# Designing a minibinder for a Bacteroidota short-chain dehydrogenase

The target is an NAD(P)-dependent dehydrogenase of the short-chain alcohol dehydrogenase family, from Bacteroidota.

Target sequence: MNFKNKIVLITGANSGIGNALAEKLIAEKYYVIGTSRNGKIENIKSKNLFVVALDVTNQKSIENANKLIRNKFNGIDILVNNAGIGPDLDKTEPDLESLRATFETNVFGLVNFTETVLDLVNQNGKILNISSIMATLNRTAKIDSTAYRMSKAALNMYTKTLSARLKDRNIDVNSIHPGWVNTKLSTKGAPLSTEFSANGIFKLIETEMKTGTFWNAELQEEMLW

Starting binder sequence: GKRPMTKKEFKEQYLPETQAATVAAVKGNTGPLYALARKFNKHEQLLLMEVVAEVRAELRAAE

Predicted starting complex, target first:
């Protein structure tokens, strides 16, 4: 169970940034526990990948994932909270359905899952919360994507409070802006590959980031909130 | 086919543009960086990432 380097748990590892990060970490000799809602990550074939079904909005799914992970691993070194949704991206007026769904996954589910597995995170470990520059309060206000922006700002506050709580265990907790990345979106405009973002996040994993801070994977530097 | 560009070849061709783009991005203007990224395939974007990191480290050391 202890491989050459460290064990990394990545939520939402079946697509997008999470999938590219899983591939990058495996190539860098990490062992990856990758989650997906259906329990499959079909594009990655490696003895260094353990796949777990997880829906962070479902309490039973969280409990089952927790049991399965604890059965196979004594601890994890890094938790990457990457699973998220954005049903209101590019919309100017929030609607209640999008607000509820967004917070259920990006806030409530993320927090519930993190707290459920928190004692599995080894002393001196790391928690990376995949957030967004869209959450920042120091920039000119934007009119779009209100639920998504609010959810990532809430996640940023969780980063700060959790980092303070975990100082006695020397577990660093940081929020990460992964870049403007071309994922499942239809759109032109997002210029960065998932591989670019995964490489940036990997570099930050190996960086000594001050706990409770917000970092830009594109530029490898701390951001303002 | 063509072999992948090396990091040395990338720097010989794109270092000045990458330096300018990195400086602009640090000041809050990511437009030049994104324009460069759009020129590049996945491998070349990884080279861009490496060179941006090196330039950023040099800028920090100069501050």
């Amino acid at each position: 169970m202890n491989f050459k380097n460290k064990i990394v748990l990545i939520t939402g590892a079946n697509s997008g940034i999470g999938n590219a990060l899983a591939e990058k970490l495996i190539a860098e000799k990490y062992y990856v526990i990758g989650t997906s809602r259906n329990g499959k990550i079909e594009n990655i074939k490696s003895k260094n990948l353990f796949v777990v079904a997880l829906d962070v909005t479902n309490q039973k799914s969280i409990e089952n994932a927790n049991k399965l992970i604890r059965n196979k691993f004594n601890g994890i070194d890094i938790l990457v909270n990457n699973a998220g949704i954005g049903p209101d991206l590019d919309k100017t007026e929030p609607d209640l359905e999008s607000l509820r769904a967004t917070f259920e996954t990006n806030v409530f589910g993320l927090v519930n899952f993190t707290e459920t597995v928190l004692d599995l995170v080894n002393q001196n470990g790391k928690i990376l919360n995949i957030s967004s520059i869209m959450a920042t309060l120091n920039r000119t206000a934007k009119i779009d994507s209100t639920a998504y922006r609010m959810s990532k700002a809430a996640l940023n506050m969780y980063t700060k409070t959790l980092s303070a709580r975990l100082k006695d265990r020397n577990i660093d907790v940081n929020s990460i802006h992964p870049g403007w990345v071309n994922t499942k979106l239809s759109t032109k405009g997002a210029p960065l590959s998932t591989e670019f973002s995964a490489n940036g996040i990997f570099k930050l994993i190996e960086t000594e980031m001050k706990t409770g801070t917000f970092w830009n994977a594109e530029l490898q530097e701390e951001m303002l909130w | 086919g063509k072999r992948p560009m090396t990091k040395k070849e990338f720097k010989e061709q794109y270092l000045p543009e990458t330096q300018a783009a990195t400086v602009a991005a640090v000041k809050g203007n990511t437009g030049p960086l994104y324009a460069l990224a759009r020129k590049f395939n996945k491998h070349e974007q990884l080279l861009l990432m490496e060179v941006v990191a090196e330039v950023r480290a040099e800028l920090r050391a100069a501050e």

All structures and effects on binding described here are computed predictions, not measurements.

## The binder's second and third helices

What happens when Met49Asn puts a small polar side chain on the binder's third helix? Predicted binding is far weaker. Met49 rests against target Phe196, Asn199 and Gly200, while the mutant cannot be placed reliably on the target. The starting design may depend on that methionine's packing, and it remains the working design.

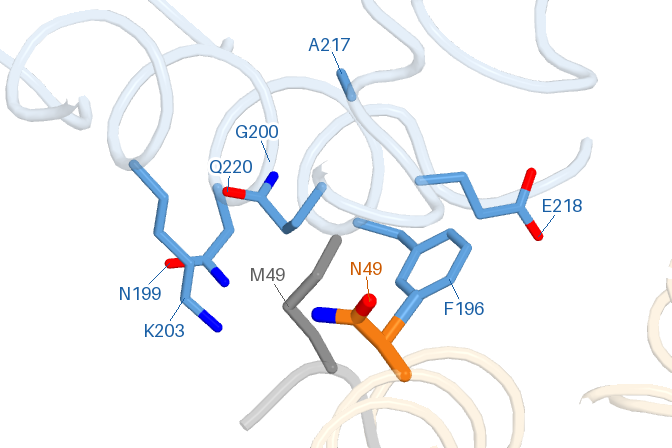
Met49Asn, with the old side chain in gray, the new one in orange, and target residues including Phe196, Asn199 and Gly200 in blue. The close-ups each come from a single predicted structure, whose polar contacts are dashed; a bond that most other predictions lack is treated as absent in the text.

How do Tyr34Trp and Gln45Phe, on the second and third helices, fare together? They bring a large predicted loss. Binder Tyr34 lies against target Trp180, Pro191 and Leu192 and hydrogen-bonds to Glu218, while binder Gln45 hydrogen-bonds to target Pro191 and Ser193. The mutant has no dependable pose. Added bulk or missing bonds could be responsible, at either position.

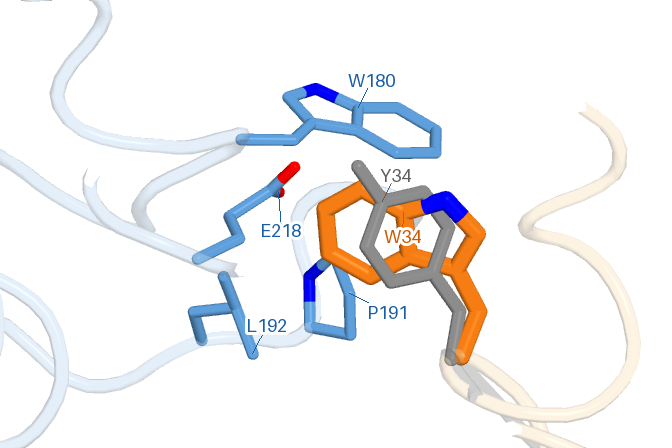
Tyr34Trp, laid onto the earlier pose, beside target Trp180, Pro191, Leu192 and Glu218.

What does Thr30Tyr do on the second helix? It is predicted to improve binding greatly. Threonine has no steady contact with the target, whereas tyrosine hydrogen-bonds to target Asn216 and lies against Glu218 and Leu219. The ring appears to span a gap that threonine cannot, adding both packing and a polar link. Tyr30 joins the working design.

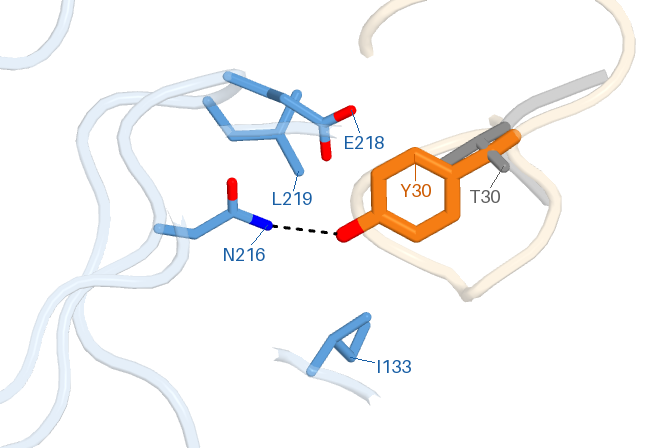
Thr30Tyr near target Asn216, Glu218 and Leu219.

## Opposite the target helix that carries Asn199

With binder Tyr30 in place, what comes of pairing Met49Asn with Glu50Asp? This mutant is superior by the score. Asn49 gives up methionine's packing against target Gly200, Lys203 and Gln220, but stays on Phe196 and hydrogen-bonds to Asn199. Where binder Glu50 only grazes target Lys203, Asp50 forms a salt bridge with it and a hydrogen bond to target Asn199. Binder Gln45 also gains contact with target Phe196.

The polar network plausibly repays the lost packing. Both the background and the neighboring residue differ from the first Met49Asn mutant, so neither edit can take sole credit. Both are carried forward.

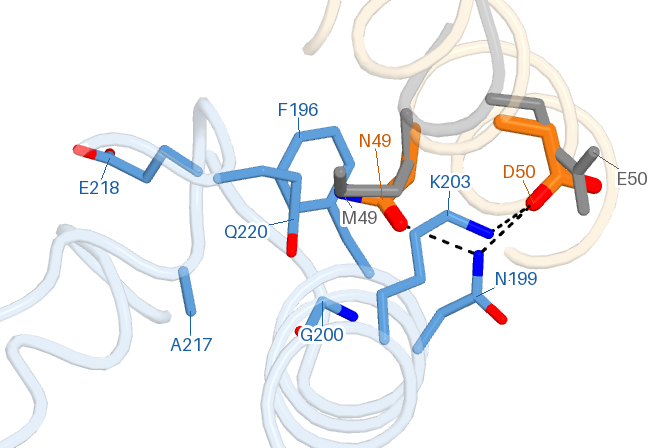
Met49Asn and Glu50Asp with target Phe196, Asn199, Gly200 and Lys203.

Does Leu46Val, one helical turn away, make a difference? Predicted binding becomes much stronger. Both side chains touch target Glu195 and Asn199, so the contacts do not explain the gain, although the smaller valine may let the helices sit together more comfortably. Val46 enters the working design.

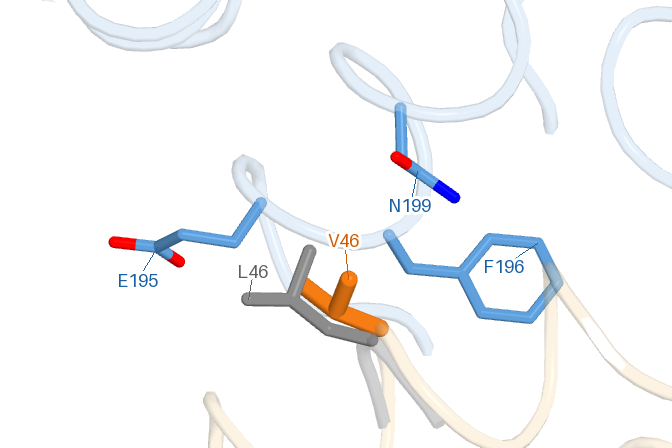
Leu46Val beside target Glu195, Phe196 and Asn199.

## The target's Pro191 loop and adjoining helix

What follows from Arg38Trp on the second helix? The result is a predicted loss. Arginine touches target Pro191 and hydrogen-bonds to the backbone of Gly189. Tryptophan lies against target Ala190 and Pro191 without that bond, suggesting that the ring's packing is a poor trade for it. Arg38 stays.

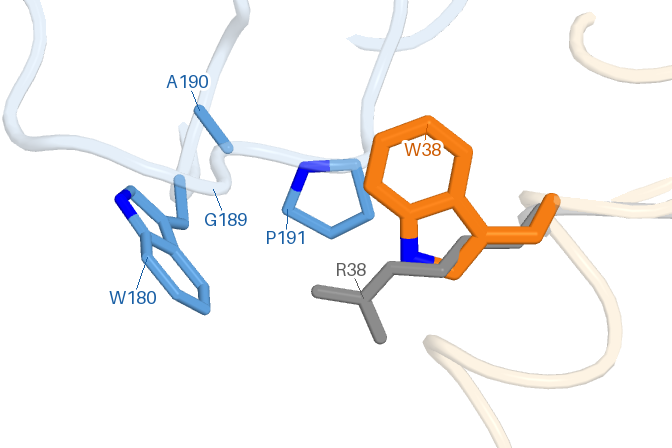
Arg38Trp near target Gly189, Ala190 and Pro191.

How does the third helix respond to Asp50Ala? The edit is predicted to impair binding severely, and no trustworthy pose emerges. A methyl group can make neither aspartate's hydrogen bond to target Asn199 nor its salt bridge to Lys203, which suggests that these links help hold the working design in place.

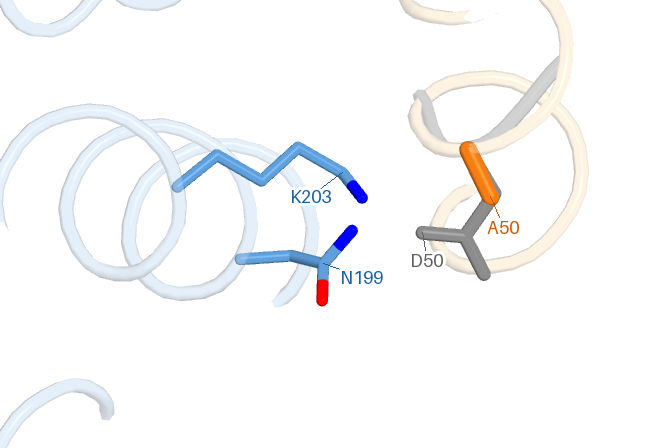
Asp50Ala, overlaid on the earlier pose, with target Asn199 and Lys203.

What if Gln45Lys and Asn49Asp turn two neutral amides into charged groups? The mutant is far inferior by the score, and its placement is uncertain. In the working design, Gln45 bonds to the target backbone at Pro191 and Ser193, and Asn49 now does so at Gly200. An amide can both donate and accept hydrogen bonds, while lysine only donates and aspartate only accepts. That mismatch, or buried charge, may matter at either site.

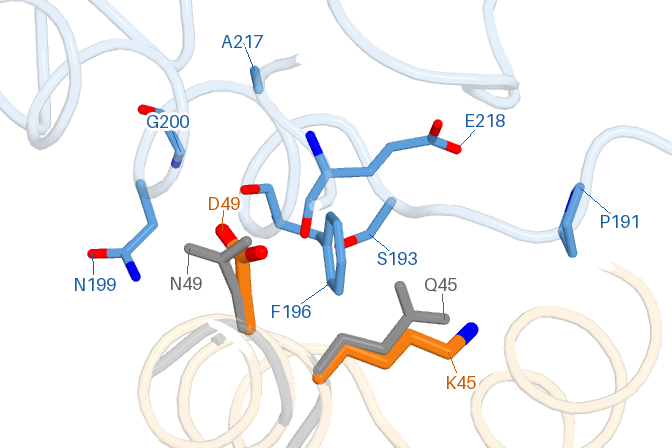
Gln45Lys and Asn49Asp, laid onto the earlier pose, near target Pro191, Ser193, Phe196 and Asn199.

Where does Asn49Thr leave the design? Predicted binding is weaker. Threonine still touches target Phe196 and Asn199, but exchanges asparagine's hydrogen bonds to Asn199 and Gly200 for one to the Phe196 backbone. The backbone of binder Val46 picks up a bond to target Asn199, apparently too little compensation.

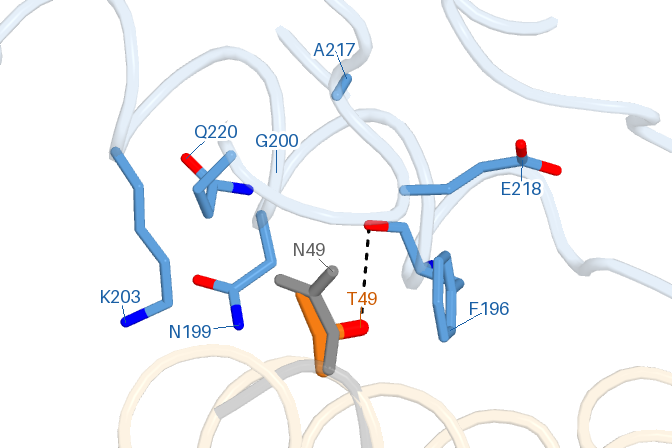
Asn49Thr beside target Phe196, Asn199 and Gly200.

And if Asn49Met comes with Arg60Asn, near the end of the third helix? The pair is predicted to impair binding. Methionine spreads over target Phe196, Asn199, Gly200, Lys203 and Gln220 but lacks asparagine's hydrogen bonds. Binder Asn60 has no lasting contact, whereas arginine bonds to the backbone of target Gln220 and pairs with Glu221. Either edit could account for the loss, and neither is kept.

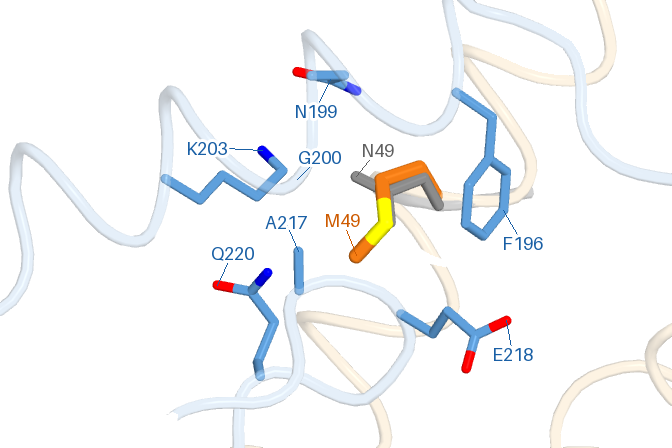
Asn49Met with target Phe196, Asn199, Lys203 and Gln220.

## Around target Phe196 and Glu221

What does a larger side chain on the second helix, Ala37Leu, bring? It gives a large predicted loss. Alanine only brushes target Pro191 and Leu192, while leucine presses on both and on Phe196. Meanwhile, binder Tyr34 loses its packing with target Glu218, binder Gln45 its contact with target Leu192, and binder Arg60 its salt bridge to target Glu221. Leucine seems to act as a wedge, gaining local contact at the expense of the wider fit.

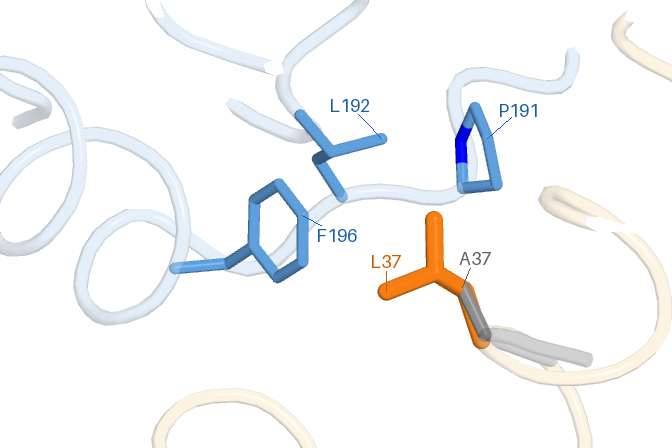
Ala37Leu near target Pro191, Leu192 and Phe196.

How do Arg56Pro and Arg60Leu compare with the working design? Together they are inferior by the score. Both arginines form salt bridges with target Glu221. Pro56 makes no steady contact, and Leu60 scarcely reaches that glutamate. Lost charge pairing is a likely cause, though proline may also disturb the binder's third helix.

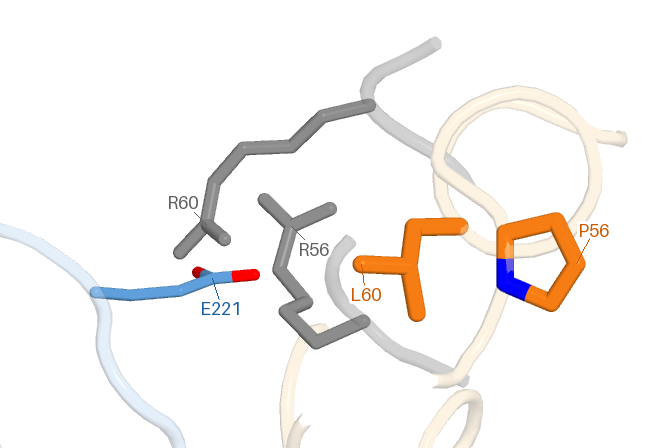
Arg56Pro and Arg60Leu beside target Glu221, with the old binder laid onto the new pose.

What about Asn49Leu, which keeps a similar shape but is nonpolar? Predicted binding weakens. Leucine contacts target Phe196, Asn199, Gly200, Lys203 and Glu218, yet its side chain cannot hydrogen-bond. In this background, asparagine's particular bonds appear to be worth more than broader packing.

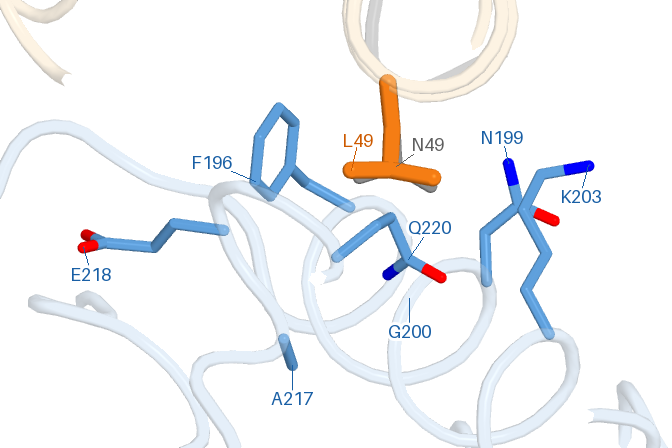
Asn49Leu with target Phe196, Asn199, Gly200, Lys203 and Glu218.

How does Val46Tyr fare on the same helix? It is predicted to impair binding greatly. Valine sits against target Glu195 and Asn199. Tyrosine keeps Asn199 but leaves Glu195 and reaches out to hydrogen-bond with target Lys24, while binder Tyr34 loses its packing against target Glu218. Taken with the leucine result, this suggests that the position suits a compact side chain.

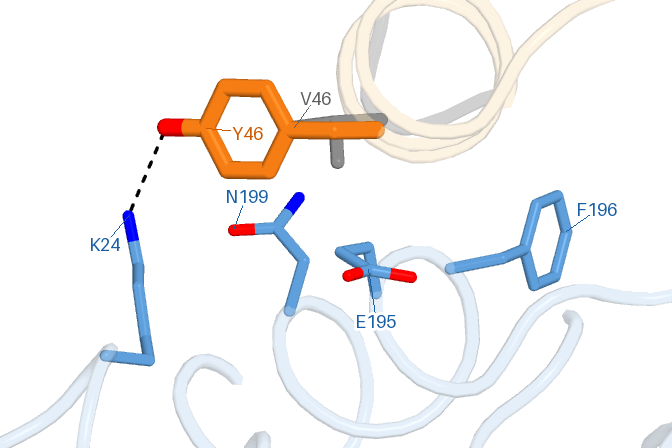
Val46Tyr near target Lys24, Glu195 and Asn199.

What does Asn49Lys do by introducing a positive charge? Predicted binding is much weaker, and the mutant finds no convincing pose. Asparagine fits against target Phe196 and bonds to Asn199 and Gly200. A long lysine might be hard to bury there, particularly with target Lys203 nearby. The working design keeps Asn49.

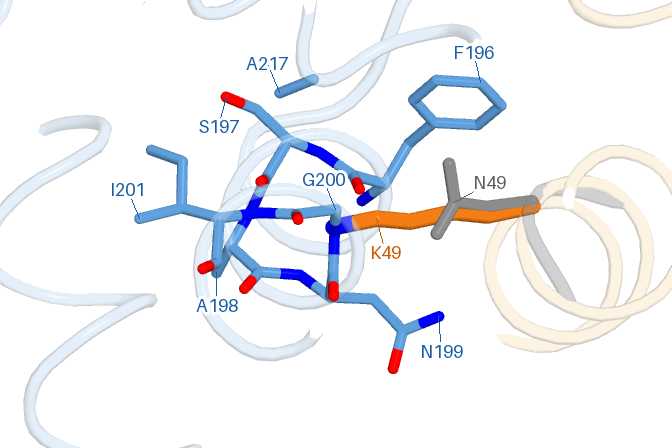
Asn49Lys, overlaid on the earlier pose, beside target Phe196, Asn199 and Gly200.

What results from combining Gln45Leu and Leu48Val on the third helix? The predicted loss is large, with no reliable placement. Leu45 cannot reproduce glutamine's hydrogen bonds to target Pro191 and Ser193, and Val48 shortens a side chain that rests on target Phe196. The effects of the two edits cannot be separated.

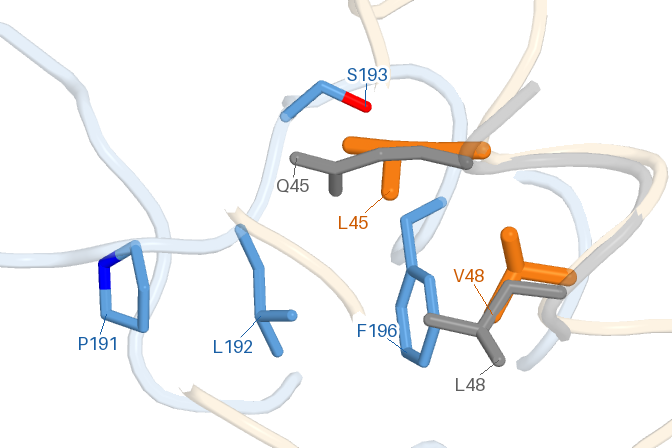
Gln45Leu and Leu48Val, laid onto the earlier pose, with target Pro191, Leu192, Ser193 and Phe196.

## The target loop at Glu218 and Leu219

What happens when Tyr34Ile swaps a ring for a branched side chain? The mutant is far inferior by the score. Isoleucine retains contact with target Trp180 and Pro191 but loses Leu192 and Glu218, including the hydrogen bond to the latter. Binder Gln45 also comes away from target Leu192. Tyrosine's length and hydroxyl probably let it bridge these target loops.

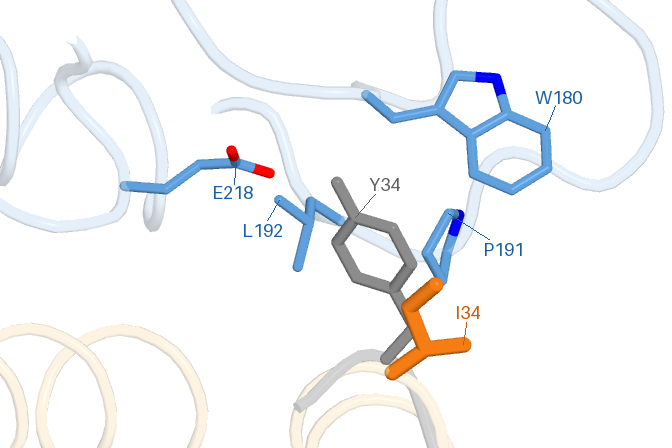
Tyr34Ile beside target Trp180, Pro191, Leu192 and Glu218.

How does Ala25Glu, on the binder's first helix, turn out? It brings a large predicted loss. Alanine nestles against target Leu219, while the mutant's position is unresolved. Glutamate may crowd this hydrophobic contact or be repelled by the neighboring target Glu218. Ala25 stays.

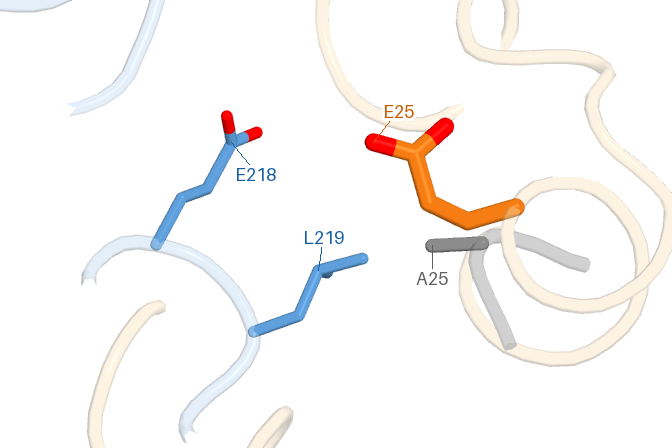
Ala25Glu near target Glu218 and Leu219.

## The whole interface

The best design overall carries Thr30Tyr, Leu46Val, Met49Asn and Glu50Asp. Its predicted binding is far stronger than that of the start, and its interface is modelled with confidence.

Final binder sequence: GKRPMTKKEFKEQYLPETQAATVAAVKGNYGPLYALARKFNKHEQVLLNDVVAEVRAELRAAE

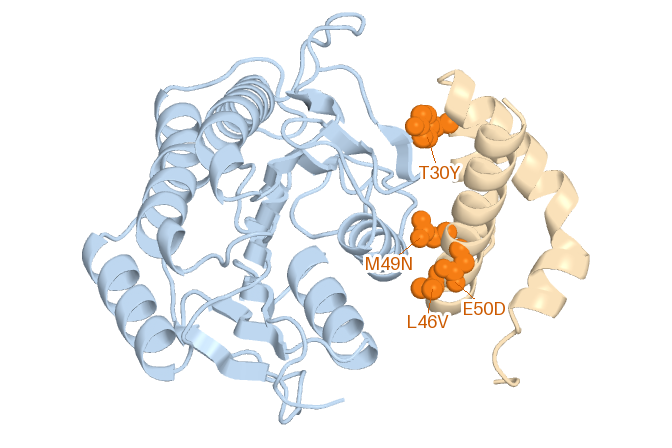
The final complex, with the target in pale blue, the binder in pale orange and the side chains that differ from the start as orange spheres.

Against the target's loops, the predictions favor tyrosines at binder positions 30 and 34, which pack while hydrogen-bonding to target Asn216 and Glu218, respectively. Binder Arg38 and Gln45 supply bonds to the loop backbone, although Gln45 is tested only in paired edits.

Along the target's helix, they favor a compact valine at binder position 46 and the short polar pair Asn49 and Asp50, which together engage target Asn199 and Lys203. Asn49 is favored only in designs that also have Tyr30 and Asp50. Paired edits also lend support to binder Leu48 against target Phe196, and to binder Arg56 and Arg60 opposite target Glu221.

The predictions disfavor bulk at binder positions 37 and 46, glutamate at 25 and lysine at 49. They also argue against trading well-placed hydrogen bonds and salt bridges for nonpolar side chains, even ones that touch more of the target.